Side-chain replacements in a minibinder against a Trichoderma velvet domain protein

The target is a velvet domain-containing protein from Trichoderma.

Target sequence: MATIQISSQPAEANAGKTLNPGLTLQQQLEPEPILYFAHAVLLDTAGNEVSGVLQGNKSATGMSAGGGLRYTFADLTITTPGQYYILVNIFRSANGATLLGNAKSNMITVV

Starting binder sequence: MKKLLAIEVEDLKKGTGSVTVDGEYIDLSKSTVKYDDEKKTLKIITESGKVILGRKIDNVDIVYMDKGRKFYIFPLEEN

Co-folded model of the target and the binder:
């Protein structure tokens, strides 16, 4: 069962300005005492990765919240106008890092 | 969408530790691991001779936890 949800995001942004609200995800699981972390990438409307446009802190450590883990990206900017998705991949690190899943935002229009 | 590999920076530098790719455990100490910082490319040749190629997305994203653990994220190329 998919258990990763984007709980907060902007629908619109100004190029070069910090996204407001920031991006927040909730993962429902019984966390183990290991590192969980998330990594954000920017996609264009065709689903292709876009390099050099998403700036700021593109990683977040899972923090205990709501009976699971919460990931907060509070300082992201998108530097070029356009329409994008943010794809977030979530990993756990115990004996090597393992991708647990991902979530894609709703479209963000950047002016 | 390309598969992503997360590898701890210290494991990459030392050729130690492990990664998991498509559910396959790969012992880096038994592999040949090369990272080209100019081209931002990663090459792993496993013990069985399998070749795994990856390229960094932009500047490497780093996740910090206690004691400064850091990870590189690589989109993997198709074989």

All structures and binding effects here are computed rather than measured.

Under F71M, predicted affinity for the target goes down relative to the starting binder, which remains the template, meaning the best design so far. The binder's F71 sits on a strand and rests against target L35, F37, S93 and A97. The variant cannot be placed reliably, but a flexible methionine probably covers this patch less well than a flat ring.

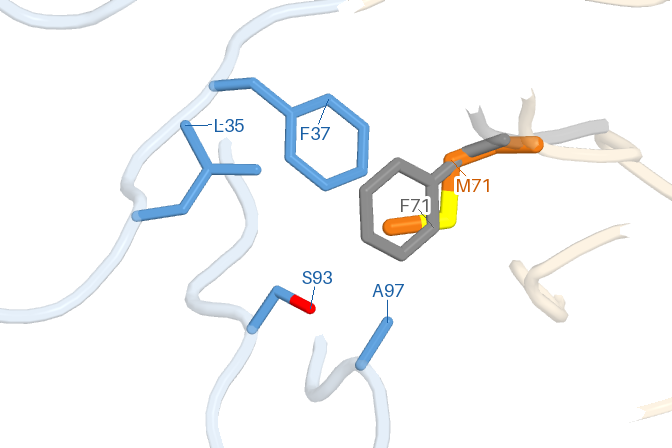
Binder replacement F71M, with the old side chain in gray, the new one in orange, and target L35, F37, S93 and A97 in blue. Each close-up shows one of several predicted models, with close polar atoms joined by dashes; the text counts only contacts that most of the models share.

The A6Q/R69N variant is predicted to associate less readily than the template. On the binder's strands, A6 lies against target F37 and F91, and R69 hydrogen bonds to target S93. The new binding geometry is uncertain, and either crowding at position 6 or a shorter reach at 69 could be responsible.

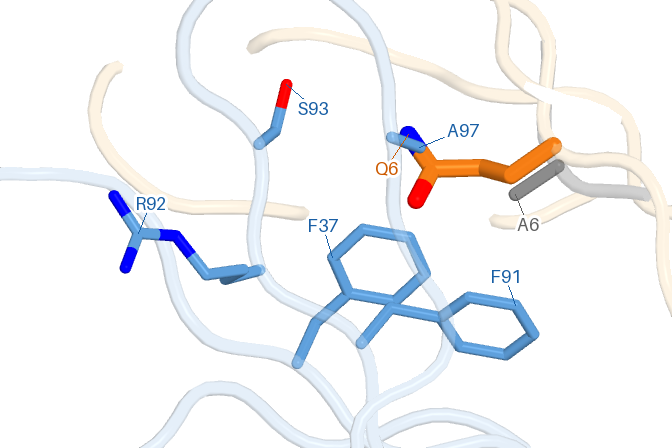
A6Q, overlaid on the template's pose, near target F37, F91 and S93.

The complex bearing P75S is likely tighter, and this design becomes the template. Proline and serine both only graze target E49. Elsewhere, binder I73 gains contact with target F37, while binder M1 and D58 lose their packing against target L87 and S51, respectively, and D58 nears the like-charged E49. These mixed shifts offer no clear explanation, though removing a proline may regularize the strand carrying F71 and I73.

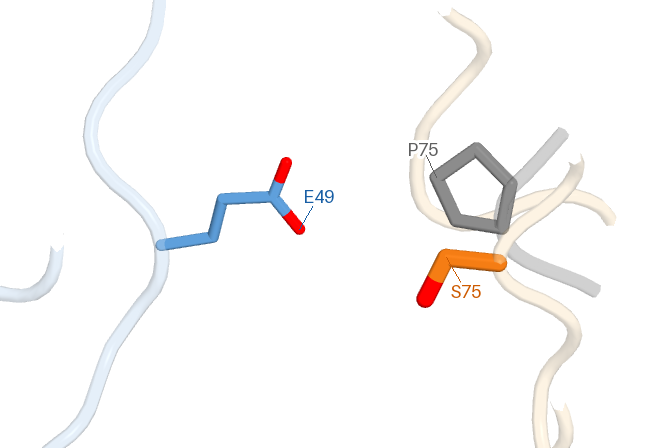
P75S beside target E49.

The sequence containing A6E/S75D is predicted to bind far more loosely, with no dependable placement on the target. One carboxylate replaces the methyl group facing target F91, and another is introduced near the acidic target E49. Both burial of charge and repulsion are plausible costs, and this design cannot separate them.

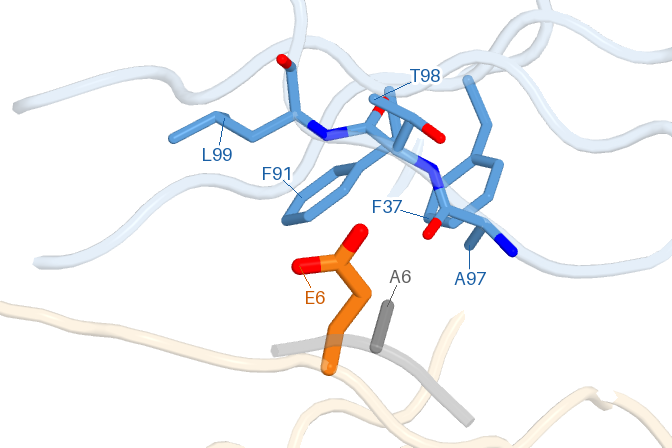
A6E, overlaid on the template's pose, near target F37, F91 and L99.

With A6K alone, computed affinity drops sharply. The alanine's contact with target F91 gives way to an unresolved arrangement, suggesting that a long, charged side chain does not fit against this aromatic surface.

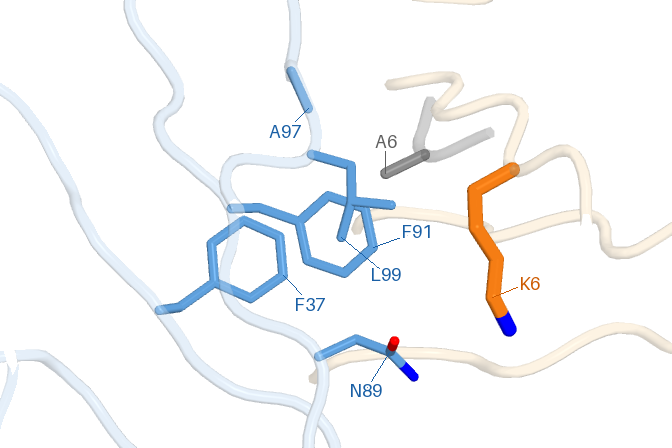
A6K, overlaid on the template's pose, near target F37, N89 and F91.

F71M, now made on the template carrying S75, is expected to associate far less readily. Again the model finds no convincing substitute for the ring's contacts with target L35, F37, S93 and A97. Being hydrophobic is apparently not enough here.

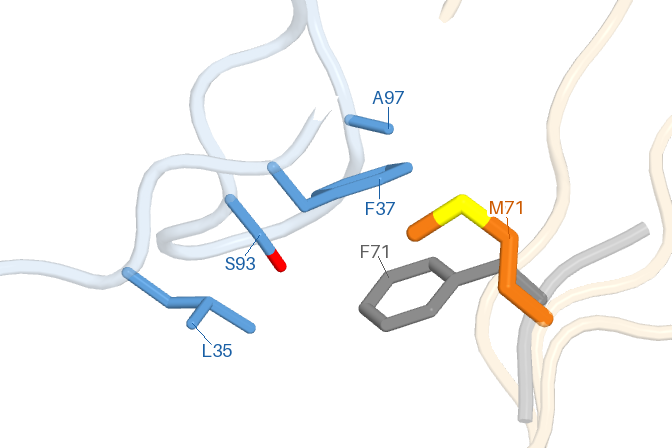
F71M in the S75 background, with target L35, F37, S93 and A97.

The complex bearing D66N/R69L is likely about as tight as the template's, so neither replacement is kept. Binder position 66 loses a glancing contact with target T61. Binder R69 leans on target L35 in this template, whereas leucine only brushes it. Neither original side chain seems essential.

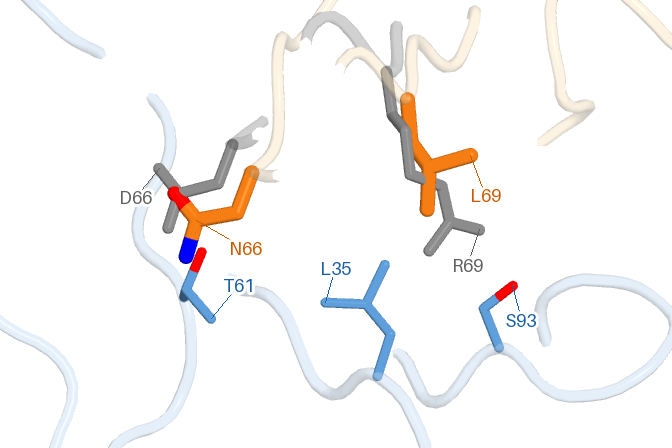
D66N/R69L with target L35, T61 and S93.

The sequence containing A6R binds far more loosely in the prediction, and its contacts cannot be assigned with confidence. Arginine can stack on aromatic rings, but the space alanine occupies beside target F91 is presumably too shallow for it.

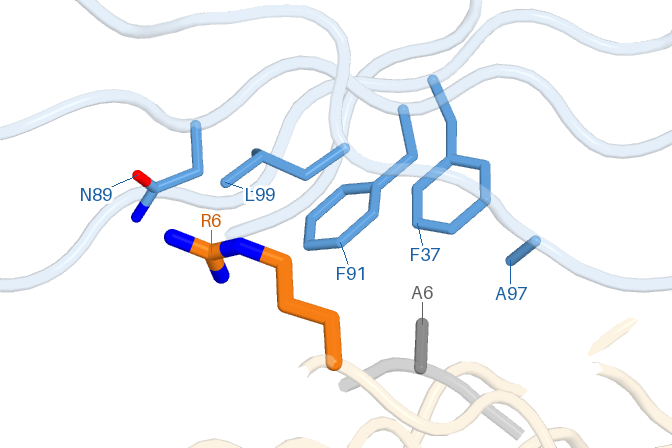
A6R, overlaid on the template's pose, near target F37, F91 and L99.

Under A6Y, predicted affinity falls steeply. An aromatic partner for target F91 sounds reasonable, yet no reliable complex emerges. Since a neutral ring fares as badly as lysine and arginine, size is the simplest shared explanation.

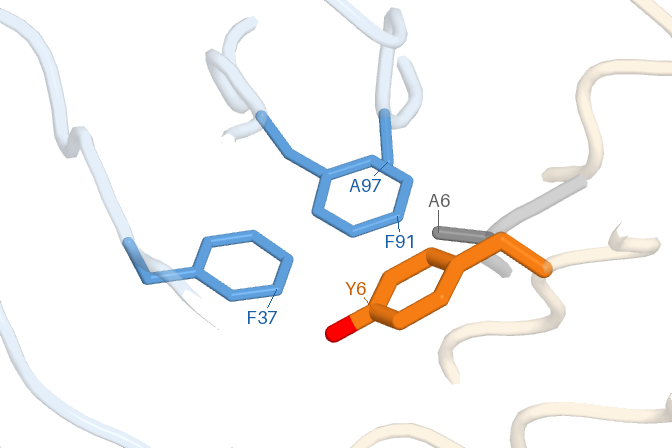
A6Y with target F37, F91 and A97.

The D61R/F71W variant is modelled as associating far less readily, with no settled binding mode. The binder's strand residue D61 hydrogen bonds to target H39 and forms a salt bridge with target K58, an attraction that arginine would turn into repulsion. Tryptophan may also overfill the site of binder F71. Either replacement, or both, could account for the loss.

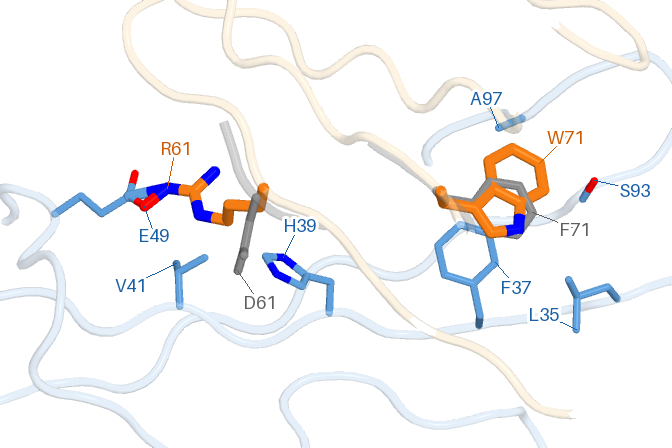
D61R/F71W with target L35, F37, H39, E49 and S93.

The complex bearing M65H is likely looser. From its binder strand, methionine packs against target L35, F37 and T61. Histidine still meets L35 and F37, reaches target S59 and A60, and hydrogen bonds to T61. The added contacts do not explain the decline, but a pliable, nonpolar chain may suit L35 and F37 better than a polar ring.

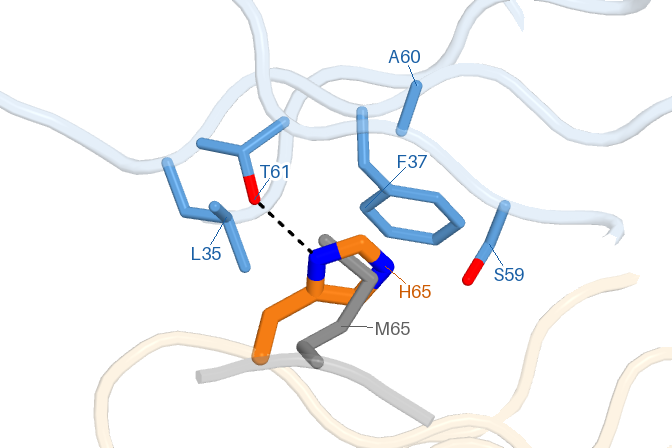
M65H with target L35, F37, S59, A60 and T61.

The sequence containing I73L is predicted to bind more loosely. Binder I73 touches target F37, H39 and F91, while leucine keeps H39 and F91 but misses F37. The side chains are isomers, so shape probably matters: isoleucine branches closer to the backbone, which also suits a strand.

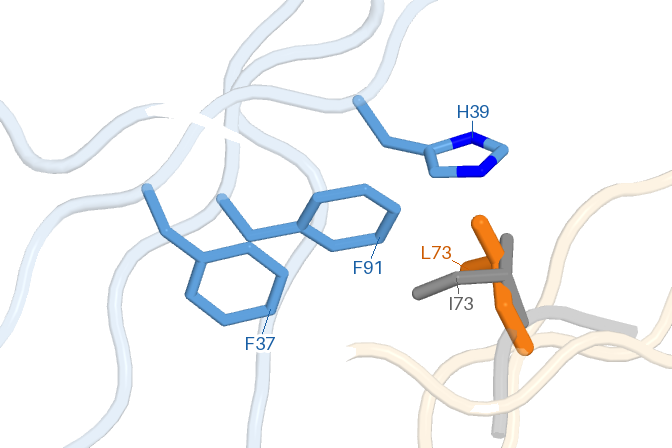
I73L with target F37, H39 and F91.

Under F71N, computed affinity goes down by a wide margin. The variant has no trustworthy fit to inspect, but a small polar amide is unlikely to replace the phenyl ring's packing against target L35 and F37.

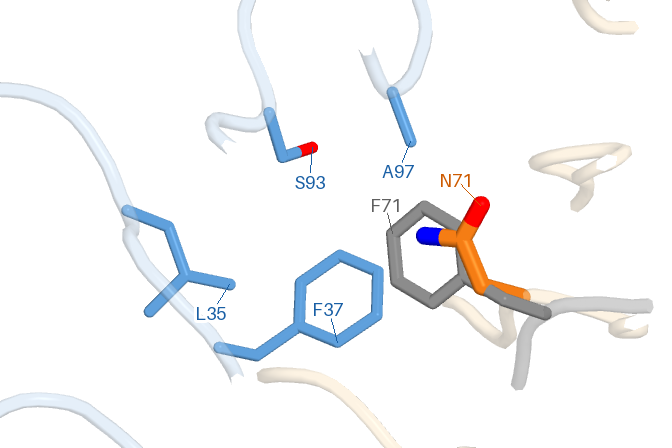
F71N with target L35, F37, S93 and A97.

The Y25K/Y64Q variant is predicted to associate more readily, and both replacements enter the template. Binder Y25 hydrogen bonds to N95 in a target loop, whereas lysine only skims target A94 and N95. Binder position 64 stays in marginal contact with target S59. The contacts do not account for the gain, and neither replacement can be credited alone.

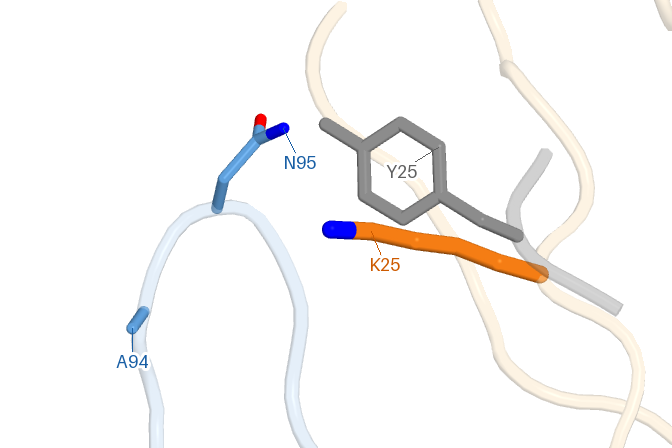
Y25K beside target A94 and N95.

The complex bearing L4Y is likely tighter, so this replacement is carried forward too. In the template, L4 on the binder's first strand contacts target N89. Tyrosine keeps that contact and extends to target L87, and covering this extra nonpolar surface plausibly supplies the benefit.

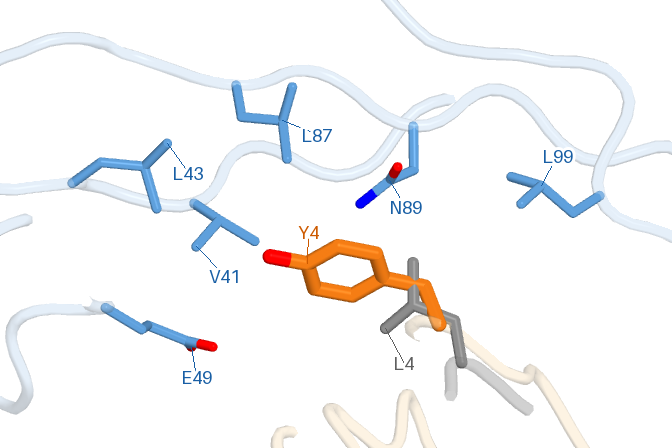
L4Y with target V41, L43, L87 and N89.

The sequence containing Y4N/R69V is expected to bind more loosely. Asparagine retains target N89 but gives up L87, and valine loses the arginine's hydrogen bond to target S93 without forming a lasting contact of its own. The earlier tolerance of D66N/R69L points toward position 4, though this design does not isolate it.

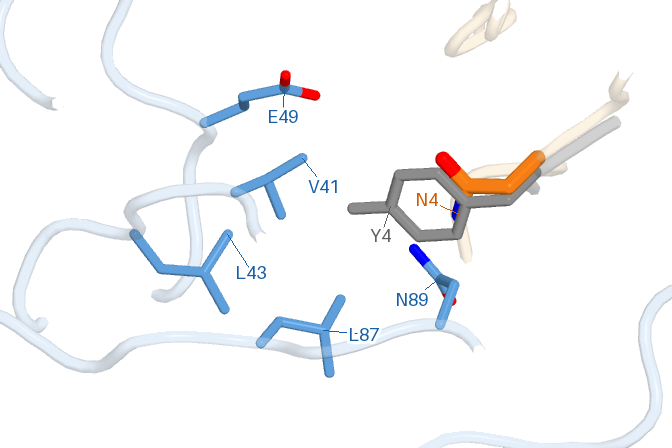
Y4N with target V41, L43, L87 and N89.

Under F71Y, predicted affinity holds about steady, and the template keeps phenylalanine. Tyrosine preserves the packing against target L35, F37, S93 and A97 and adds a hydrogen bond to S93, while binder R69 loses its own bond to that serine. One polar contact seems simply to be traded for another.

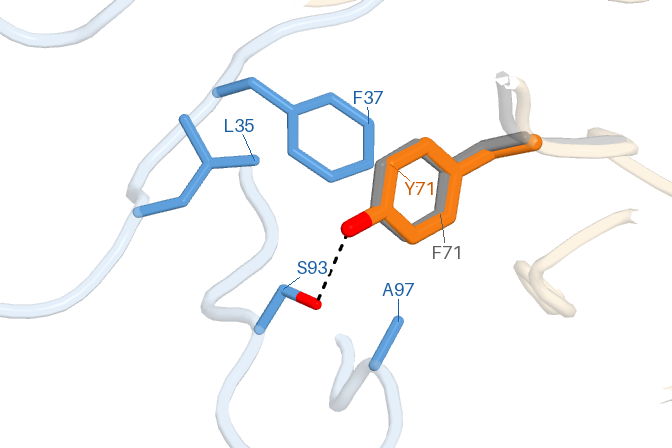
F71Y with target L35, F37, S93 and A97.

The best design overall is L4Y/Y25K/Y64Q/P75S, which is predicted to bind far better than the starting binder and has a confidently modelled interface.

Its sequence: MKKYLAIEVEDLKKGTGSVTVDGEKIDLSKSTVKYDDEKKTLKIITESGKVILGRKIDNVDIVQMDKGRKFYIFSLEEN

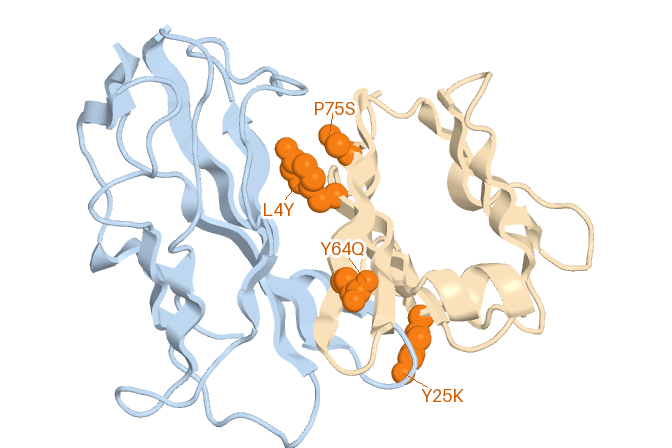
The whole final complex, with the target in pale blue, the binder in pale orange, and the L4Y/Y25K/Y64Q/P75S side chains as orange spheres.

The predictions favor a binder whose strands lay closely fitted nonpolar side chains across target L35, F37 and F91. On the binder, that means phenylalanine or tyrosine at 71, isoleucine over leucine at 73, methionine over histidine at 65, and a small alanine at 6. Position 4 has room for a tyrosine that reaches target L87.

Around this core, the best model pairs binder D61 with target H39 and K58. It also hydrogen bonds binder S18 to the backbone of target N95, binder T20 to target T98, and binder N59 and S75 to target E49, although these bonds are not tested individually. Serine is favored over proline at binder position 75, K25 and Q64 are favored as a pair, and positions 66 and 69 appear to allow some variation.

Above all, the predictions argue against bulk at binder position 6 and against losing the aromatic ring at 71. Reversing the charge at 61, or placing tryptophan at 71 or an acid at 75, also looks risky, though each is seen only alongside another replacement.